# Mutations in an antibody Fv modelled against the NrdR ATP-cone domain

The Fv covered a largely helical surface on the ATP-cone domain of the transcriptional repressor NrdR from Limosilactobacillus reuteri subsp. reuteri, with a hydrophobic patch beside a stretch rich in basic residues. All structures were computed, and each mutation's effect was judged from the modelled interface, not measured.

Target sequence: LLVIKKDGTRQEFSRQKILNGIVRSAEKRPVSMERLTKIADKVEKQIRSIGESEVSSQIIGKFVMNELKGVDEIAYIRFASVYRQFKDVDA

Starting design: VH: EVQLQESGPGLAKPSQTLSLTCSVTGSSVTSQVWNWIRKFPGNKLEYMGYISFEGNTDYNPSLKSQISITRDTSKNHYYLQLNSVTTEDTATYYCAREDIDYDLFDVWGTGTTVTVSS VL: DIVLTQSPASLPVSLGQRATISCRASKSLDEIFATYLHWYQQKPGQPPKPLIYLVSNLQSGVPARFSGSGSGTDFTLNIHPVEEEDAATYYCQHYYNARFTFGGGTKLEIK

Folding the sequences together gives this model.
Amino acid sequence: LLVIKKDGTRQEFSRQKILNGIVRSAEKRPVSMERLTKIADKVEKQIRSIGESEVSSQIIGKFVMNELKGVDEIAYIRFASVYRQFKDVDA
Amino acid sequence: EVQLQESGPGLAKPSQTLSLTCSVTGSSVTSQVWNWIRKFPGNKLEYMGYISFEGNTDYNPSLKSQISITRDTSKNHYYLQLNSVTTEDTATYYCAREDIDYDLFDVWGTGTTVTVSS
Amino acid sequence: DIVLTQSPASLPVSLGQRATISCRASKSLDEIFATYLHWYQQKPGQPPKPLIYLVSNLQSGVPARFSGSGSGTDFTLNIHPVEEEDAATYYCQHYYNARFTFGGGTKLEIK
């Protein structure tokens, strides 16, 4: 399973890299590592259920945003601001 | 408009404790992440540490035995205390607001220069 | 720990020419969603100001003659054409896992 980034480069899928990106948004916020780990697990399940050999980082980011809703408002806004910069639409 | 202004002694002697104040206007000291950064002679920048929403702090490991960052919510100030200074602590000290969306510093104070000398 | 090495340390350039400033990281800065490499401009007597964020995005009010590019370990700030007001020191900056790192700075001087 490969991740296609905005610049067209490809990386091996890594649950740890997704978790690291989620943790960045929750840094300095009162959200437990257990909660963040559950988000990463759920996002991985969603990605694998697509059944494709490649997935865009934009799609992964959308799944992460959906899971962050209601967890911590500031963490969600932080992630959404970065997502706006890497999706295919104008920033 | 958020504005930051540092104030401090200008001159300190080795072994003294350096105390600096950052006055914050246009935002609450409890609503953002507030940082201290210094610039040495020769123009090198060094990150020092922060105080966050809940009052939690974290410091550059190289400074951890010397540094303390605190705040006063009634005055809307935050502070840097640096113990046991040496001439190596001569620098321009900046307070700065963190843009936590991108992990950069979007608003800086004008800076206050501290010279540590005998 | 990540080290950012800027080159050159001093860059004299003529008005209207291109200035190219390099920032090289000791480890790849690539992440799945973004690359957290930023540029600041510090004019004499002023604090640093953000110039470019996430490698290539211009801060509000920054003229289009500034651009940023790069990936992995190699990043570039370009200024074309150089104007008198661009005389400043430029810094790259990265953040990862509670560590903010700055490059050593590049002083742009107008010849």
């Amino acid at each position: 399973l490969l991740v296609i980034k905005k610049d067209g480069t490809r990386q091996e899928f890594s649950r740890q890299k997704i978790l690291n990106g989620i943790v960045r948004s929750a840094e300095k916020r009162p959200v437990s590592m257990e909660r963040l780990t559950k988000i990463a697990d759920k996002v991985e399940k969603q990605i694998r259920s697509i059944g494709e050999s490649e997935v865009s980082s934009q799609i992964i980011g959308k799944f992460v945003m959906n899971e962050l809703k209601g967890v911590d408002e500031i963490a969600y806004i932080r992630f959404a601001s970065v997502y706006r910069q890497f999706k295919d639409v104008d920033a | 408009e958020v504005q930051l202004q540092e104030s401090g002694p200008g001159l300190a002697k080795p072994s003294q404790t350096l105390s600096l104040t950052c006055s914050v206007t246009g935002s609450s000291v409890t609503s953002q992440v507030w940082n201290w950064i210094r610039k040495f002679p020769g123009n090198k920048l060094e990150y020092m540490g922060y105080i966050s929403f809940e009052g939690n702090t974290d410091y550059n490991p190289s400074l951890k035995s010397q540094i303390s960052i605190t705040r006063d919510t009634s005055k809307n100030h935050y502070y840097l205390q640096l113990n046991s200074v040496t001439t190596e602590d001569t620098a321009t000290y900046y307070c700065a607001r963190e843009d936590i969306d991108y992990d950069l510093f979007d608003v800086w104070g004008t800076g206050t220069t501290v010279t540590v000398s005998s | 720990d990540i080290v950012l090495t800027q080159s050159p340390a001093s860059l004299p350039v003529s008005l209207g020419q291109r200035a190219t400033i390099s920032c090289r990281a000791s480890k790849s800065l690539d992440e799945i969603f973004a690359t957290y490499l930023h540029w600041y401009q510090q004019k004499p007597g002023q604090p640093p100001k953000p110039l470019i964020y996430l490698v290539s995005n211009l801060q509000s009010g920054v003229p289009a003659r500034f651009s940023g590019s790069g990936s992995g370990t190699d990043f570039t700030l370009n200024i074309h054409p150089v104007e008198e007001e661009d005389a400043a020191t430029y810094y790259c900056q990265h953040y990862y896992n509670a560590r903010f790192t700055f490059g050593g700075g590049t002083k742009l001087e107008i010849k």

Binder residues are marked HC (heavy chain) or LC (light chain), and unmarked residues belong to the target. Numbering is sequential along each chain.

## 1. HC Tyr50Gly/Asp103Glu

In the starting design, HC Tyr50 lay against Lys28, and HC Asp103 formed salt bridges with Arg24 and Arg78 close to the like-charged Glu27. The variant ranked far worse and could not be placed reliably on the target. Losing the ring or lengthening the acid may each have disturbed this charged region.

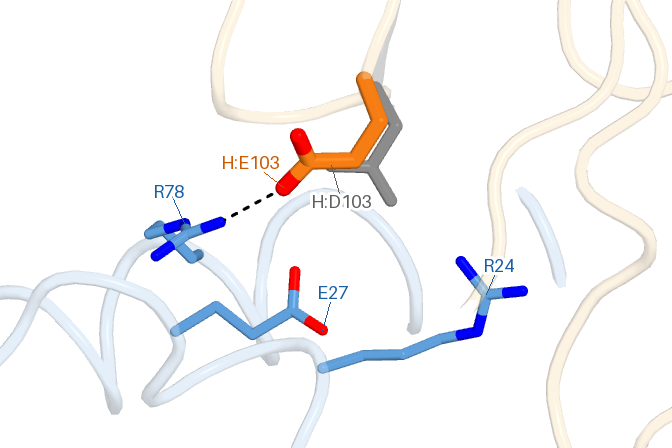
HC Asp103Glu with Arg24, Glu27 and Arg78, showing the old side chain in gray, the new one in orange and target residues in blue. In every panel, a dashed line is a polar contact in that particular model; only those that persist from model to model count as bonds in the text.

## 2. HC Phe105Leu and LC Ile32Phe/Tyr36Phe/Tyr96Asp

LC Ile32 contacted Val3, Lys17 and Ile18, and LC Tyr36 rested on Arg24 and Val82. LC Tyr96 grazed Asn20 and Arg24, while HC Phe105 had no persistent contact.

The result was a predicted loss. LC Phe32 additionally reached Ser57 and Ile60, LC Phe36 kept its partners, and LC Asp96 paired with Arg24. However, LC Glu31 lost a backbone hydrogen bond to Lys5, LC Phe33 left Phe86, and LC Tyr53 left Gln85. The new contacts may have come at their neighbours' expense.

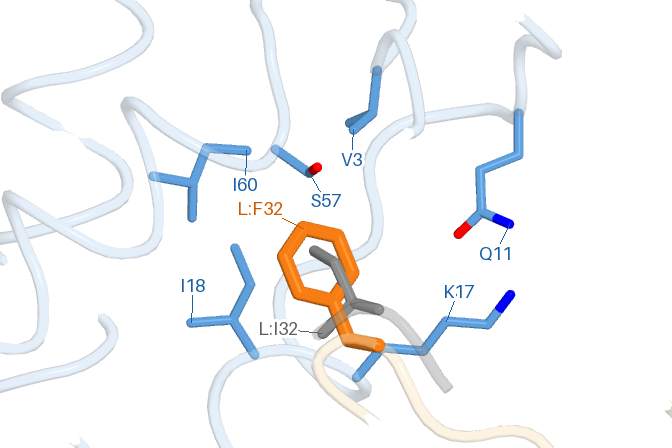
LC Ile32Phe with Val3, Lys17, Ile18, Ser57 and Ile60.

## 3. HC Tyr50Phe/Tyr102Arg and LC Ile32Leu/Tyr36Val

These mutations replaced HC Tyr50 against Lys28, HC Tyr102 against Ser81 and Val82, LC Ile32 beside Val3, Lys17 and Ile18, and LC Tyr36 against Arg24 and Val82. The variant was a much poorer predicted binder, with no dependable pose. Removing both rings that covered Val82 was a plausible cause, though untested separately.

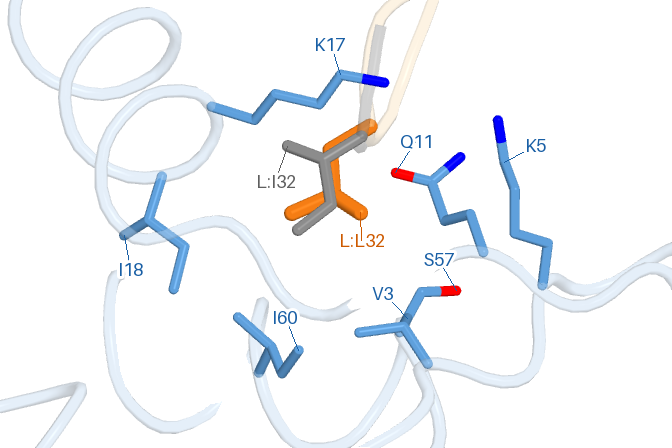
LC Ile32Leu with Val3, Lys17, Ile18, Ser57 and Ile60.

## 4. HC Asp101Arg

HC Asp101, in CDR-H3, touched Ser81 and hydrogen-bonded to it. Reversing its charge was predicted to improve binding, and this variant became the best design so far.

The arginine still lay on Ser81 but lacked the hydrogen bond, while LC Glu31 lost packing against Arg24 and LC Ile32 against Val3. The gain belonged to this mutation alone, yet the contacts did not explain it.

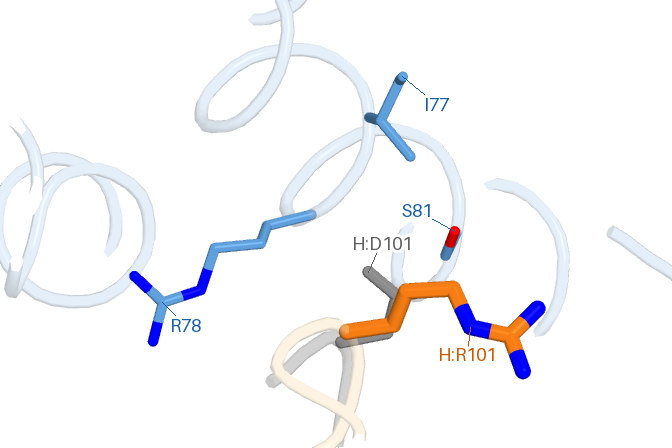
HC Asp101Arg with Ile77, Arg78 and Ser81.

## 5. HC Tyr102His and LC Phe33Leu

HC Tyr102 covered Ser81 and Val82, and LC Phe33 occupied the hydrophobic patch at Gly21, Ile60, Gly61 and Phe79. Replacing both brought a large predicted loss.

The histidine only skimmed Ser81, Val82 and Gln85. The leucine kept Gly61 and Phe79 but traded Gly21 and Ile60 for Tyr83 and Phe86. Smaller side chains probably filled these sites less well, despite new contacts nearby, including a hydrogen bond from LC Tyr53 to Gln85.

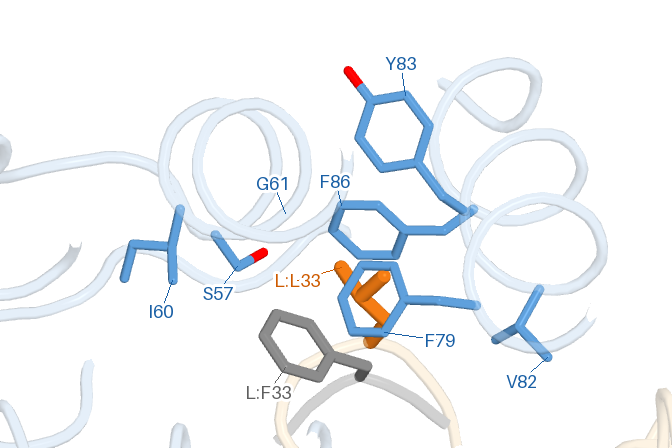
LC Phe33Leu with Ile60, Gly61, Phe79, Tyr83 and Phe86.

## 6. HC Val33Phe and LC Phe100Arg

HC Val33 pressed against Lys28, which LC Phe100 touched lightly. The variant ranked far worse than the best design so far.

HC Phe33 still contacted Lys28, but LC Arg100 placed a positive charge next to it. HC Asp103 exchanged its salt bridge with Arg24 for one with Lys28. Repulsion or crowding around the lysine may have outweighed new links from HC Glu54 to Arg29 and HC Tyr102 to Gln85.

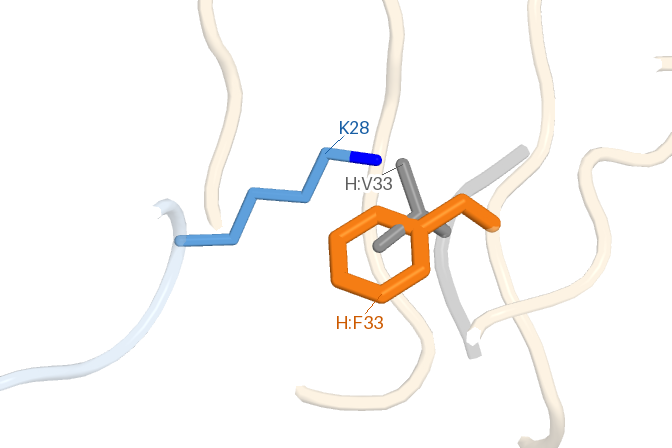
HC Val33Phe with Lys28.

## 7. HC Ile100Ala/Tyr102Phe and LC Leu54Phe/Tyr95Leu

HC Ile100 lay on Arg78 with a backbone hydrogen bond, HC Tyr102 covered Ser81 and Val82, and LC Leu54 met Gln85. LC Tyr95 had a backbone hydrogen bond with Arg24, and both packed against and hydrogen-bonded to Glu27.

Together, the mutations were predicted to impair binding severely, and no reliable complex emerged. Alanine offers little packing surface and leucine has no hydroxyl, but no single cause could be assigned.

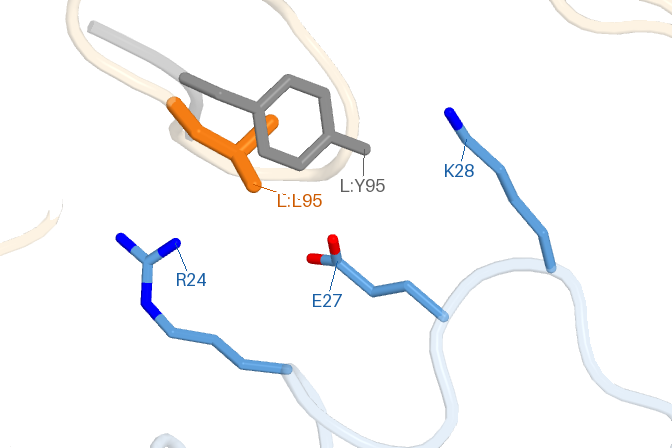
LC Tyr95Leu with Arg24, Glu27 and Lys28.

## 8. HC Tyr50Arg and LC Tyr96Ser

HC Tyr50 flanked Lys28, and LC Tyr96 brushed Arg24. This variant was a poorer predicted binder. The Fv adopted a different pose in which neither new residue held a lasting contact. An arginine beside Lys28 might have been repelled, although the serine could also have contributed.

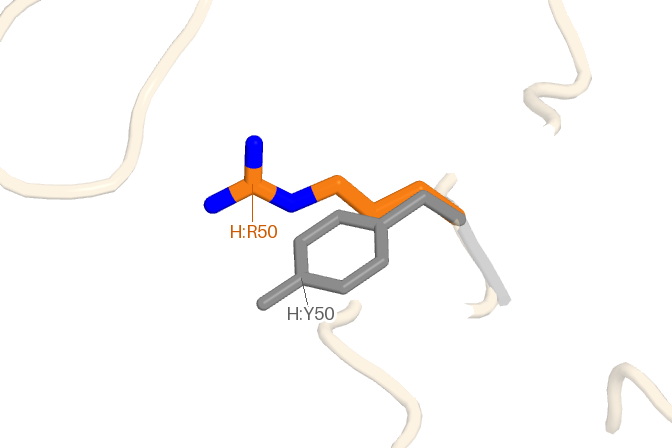
HC Tyr50Arg with the old binder laid onto the new pose, where no target residue is near enough to be drawn.

## 9. LC Phe33Trp/Asn97Ser

LC Phe33 sat on Gly21, Ile60, Gly61 and Phe79, while LC Asn97 made slight contact with Glu27. The pair gave a predicted gain and was carried forward with HC Arg101.

The tryptophan kept Ile60, Gly61 and Phe79, no longer packed on Gly21, and reached Ile18, Val64 and Phe86. It also hydrogen-bonded to the backbone of Ser57. An indole suits such a site, combining a broad nonpolar face with an NH donor. Since LC Ser97 remained peripheral, the tryptophan was the likelier contributor, though it was not tested alone.

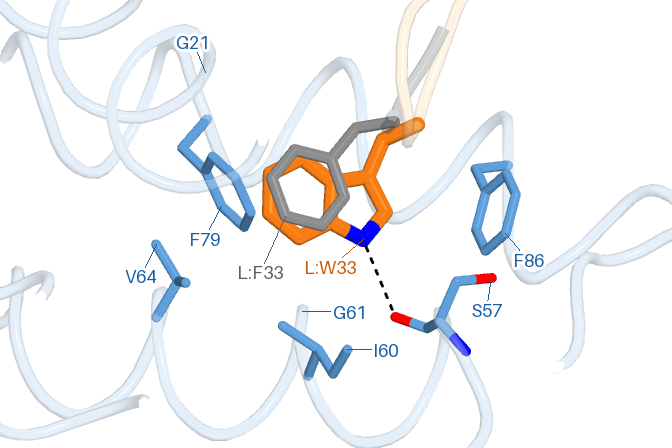
LC Phe33Trp with Ser57, Ile60, Gly61, Val64, Phe79 and Phe86.

## 10. HC Gln32Asp/Phe53Trp and LC Ile32Leu/Ala98Lys

HC Gln32 had no stable contact, and HC Phe53 lay against Arg29 and Ile74. LC Ile32 now only grazed Lys17, Ile18, Ser57 and Phe86, as LC Ala98 did Glu27. The variant ranked better and became the best design so far, with all four mutations retained.

HC Trp53 extended its packing to Lys28, and LC Leu32 settled on Ser57. LC Lys98 lay against Glu27 with a backbone hydrogen bond, while HC Asp32 still had no steady partner. Closer packing at several sites may have helped, but the credit could not be divided.

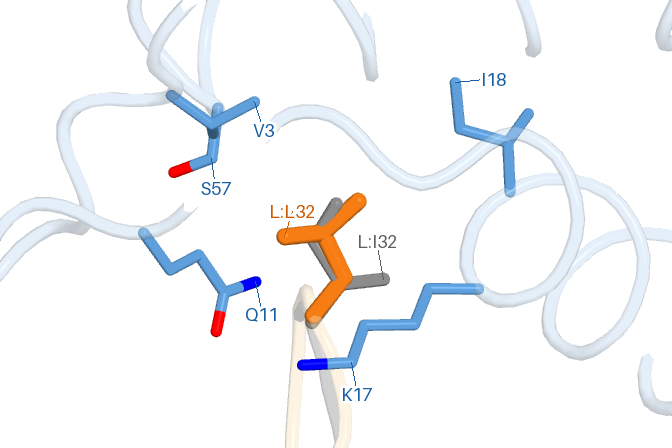
LC Ile32Leu with Lys17, Ile18 and Ser57.

## 11. LC Asp30Glu/Glu31Asp/Trp33Leu/Tyr36Gln

In CDR-L1, LC Asp30 had no regular partner, LC Glu31 paired with Arg24, LC Trp33 filled the hydrophobic patch, and LC Tyr36 rested on Arg24 and Val82. A large predicted loss followed.

Neither new acid engaged the target, LC Leu33 merely brushed Gly21 and Phe86, and LC Gln36 only grazed its partners. HC Tyr102 also left Val82, and LC Tyr95 lost its backbone hydrogen bond with Arg24. Shrinking several contacting side chains probably loosened this whole region.

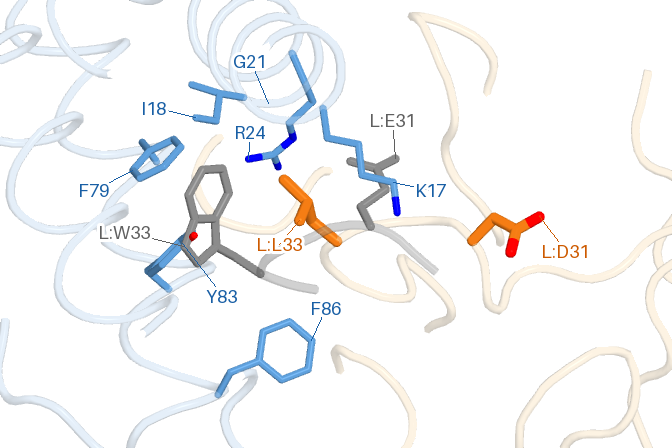
LC Trp33Leu/Glu31Asp with Ile18, Gly21, Arg24, Phe79 and Phe86.

## 12. HC Glu54Gln/Ile100Gln and LC Trp33Leu/Tyr36Asp

HC Glu54 formed a salt bridge with Arg29, and HC Ile100 lay along Arg78. LC Trp33 occupied the hydrophobic patch, with LC Tyr36 on Arg24 and Val82. The variant ranked far worse, and its placement was uncertain. Losing a charge pair along with much nonpolar surface may have left too little to anchor it.

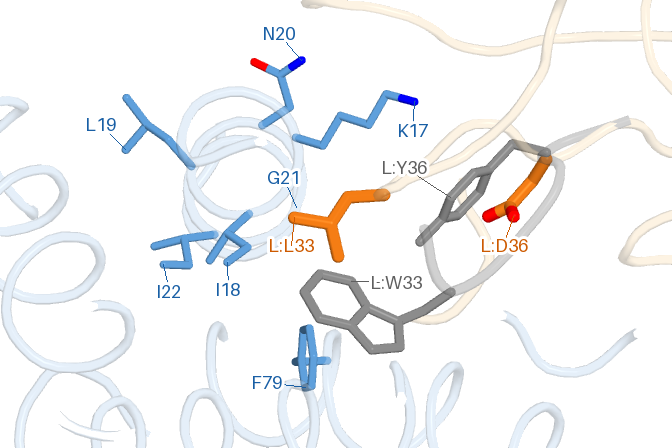
LC Trp33Leu/Tyr36Asp laid onto the earlier design's pose, with Lys17, Ile18, Gly21 and Phe79.

## 13. HC Asp103Leu and LC Phe100Leu

HC Asp103 bridged Arg24 and Arg78, and LC Phe100 lightly touched Lys28. The mutations were predicted to impair binding.

HC Leu103 only skimmed Arg24, Glu27 and Arg78, and LC Leu100 had no steady contact. HC Ile100 stopped packing on Arg78, while HC Glu98 gained a salt bridge to it. That may have partly offset the missing aspartate, since leucine cannot balance the arginines' charge.

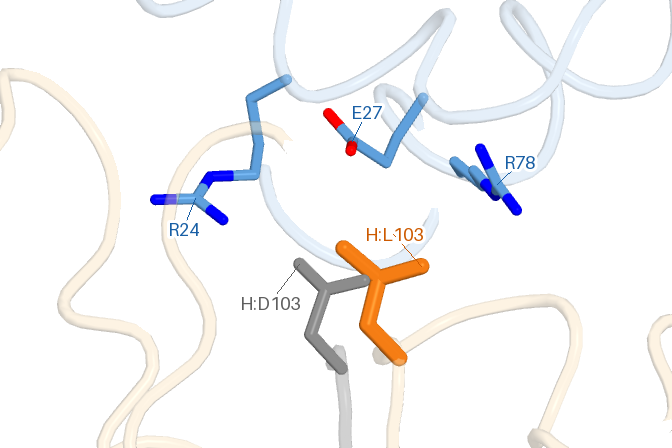
HC Asp103Leu with Arg24, Glu27 and Arg78.

## 14. LC Asn57His

LC Asn57, in CDR-L2, made glancing contact with Gln85. The variant ranked about the same, and the mutation was not kept. Histidine touched Gln85 and Val89 only lightly, consistent with a position at the edge of the interface.

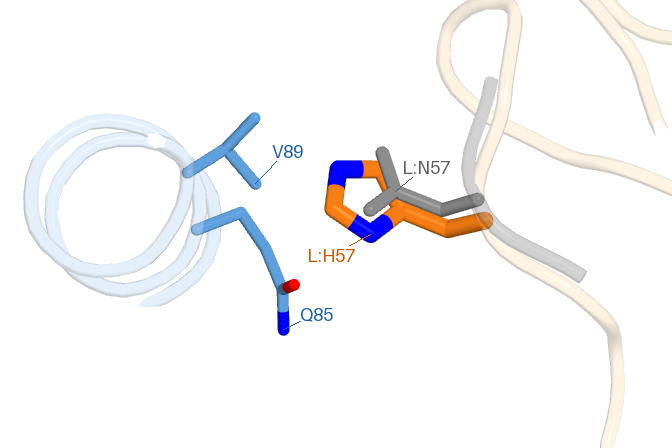
LC Asn57His with Gln85 and Val89.

## 15. HC Tyr50Glu and LC Trp33Met/Tyr36Gln/Ser97Lys

HC Tyr50 flanked Lys28, LC Trp33 spanned the hydrophobic patch, LC Tyr36 covered Arg24 and Val82, and LC Ser97 grazed Glu27. The variant was a much poorer predicted binder.

HC Glu50 gained a salt bridge with Lys28. However, LC Met33 lay on Phe79, Val82, Tyr83 and Phe86, away from Ile60 and Gly61, and lacked the Ser57 hydrogen bond. LC Gln36 and LC Lys97 made only faint contacts. HC Val33 left Lys28, HC Tyr102 left Val82, and LC Glu31 lost its pairing with Arg24. The new salt bridge apparently could not make up for these losses.

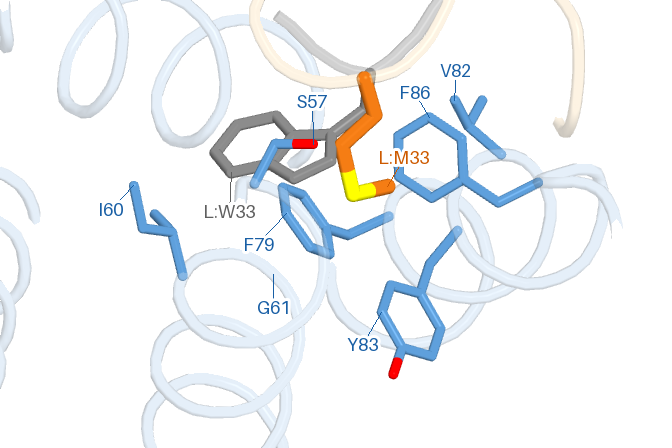
LC Trp33Met with Ser57, Ile60, Gly61, Phe79, Val82, Tyr83 and Phe86.

## The final design and what the predictions favored

Variant 10 was the best overall, ranking far better than the starting design and having a confidently modelled interface. It carried HC Gln32Asp/Phe53Trp/Asp101Arg and LC Ile32Leu/Phe33Trp/Asn97Ser/Ala98Lys.

Final design: VH: EVQLQESGPGLAKPSQTLSLTCSVTGSSVTSDVWNWIRKFPGNKLEYMGYISWEGNTDYNPSLKSQISITRDTSKNHYYLQLNSVTTEDTATYYCAREDIRYDLFDVWGTGTTVTVSS VL: DIVLTQSPASLPVSLGQRATISCRASKSLDELWATYLHWYQQKPGQPPKPLIYLVSNLQSGVPARFSGSGSGTDFTLNIHPVEEEDAATYYCQHYYSKRFTFGGGTKLEIK

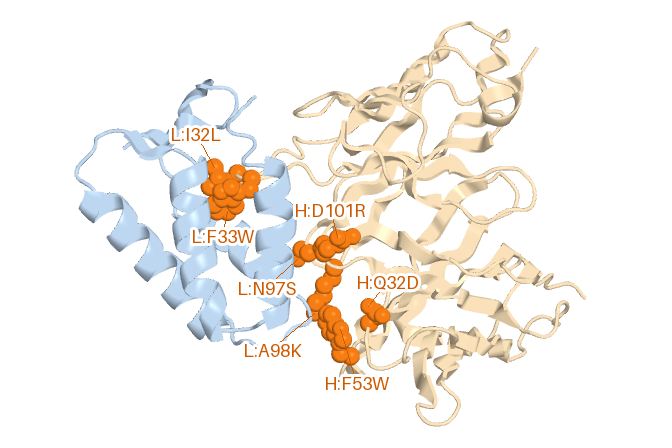
The final complex, with the target in pale blue, the binder in pale orange and side chains that differ from the start as orange spheres.

The predictions favored a large aromatic residue at LC 33, with tryptophan covering the patch around Ile60, Gly61 and Phe79 and hydrogen-bonding to the Ser57 backbone. They favored acids facing the target's basic residues: LC Glu31 at Arg24, HC Asp103 at Arg24 and Arg78, HC Glu98 at Lys28, and HC Glu54 at Arg29. Around these, the best design packed HC Tyr50 and HC Trp53 on Lys28, HC Ile100 on Arg78, LC Tyr36 and HC Tyr102 on Val82, and LC Tyr95 and LC Lys98 on Glu27. Arginine was preferred to aspartate at HC 101, beside Ser81, for reasons that remained unclear.

Although these changes were only tried in combination, the predictions argued against leucine or methionine at LC 33, replacing the contacting tyrosines, removing the charge at HC 103, and placing arginine near Lys28.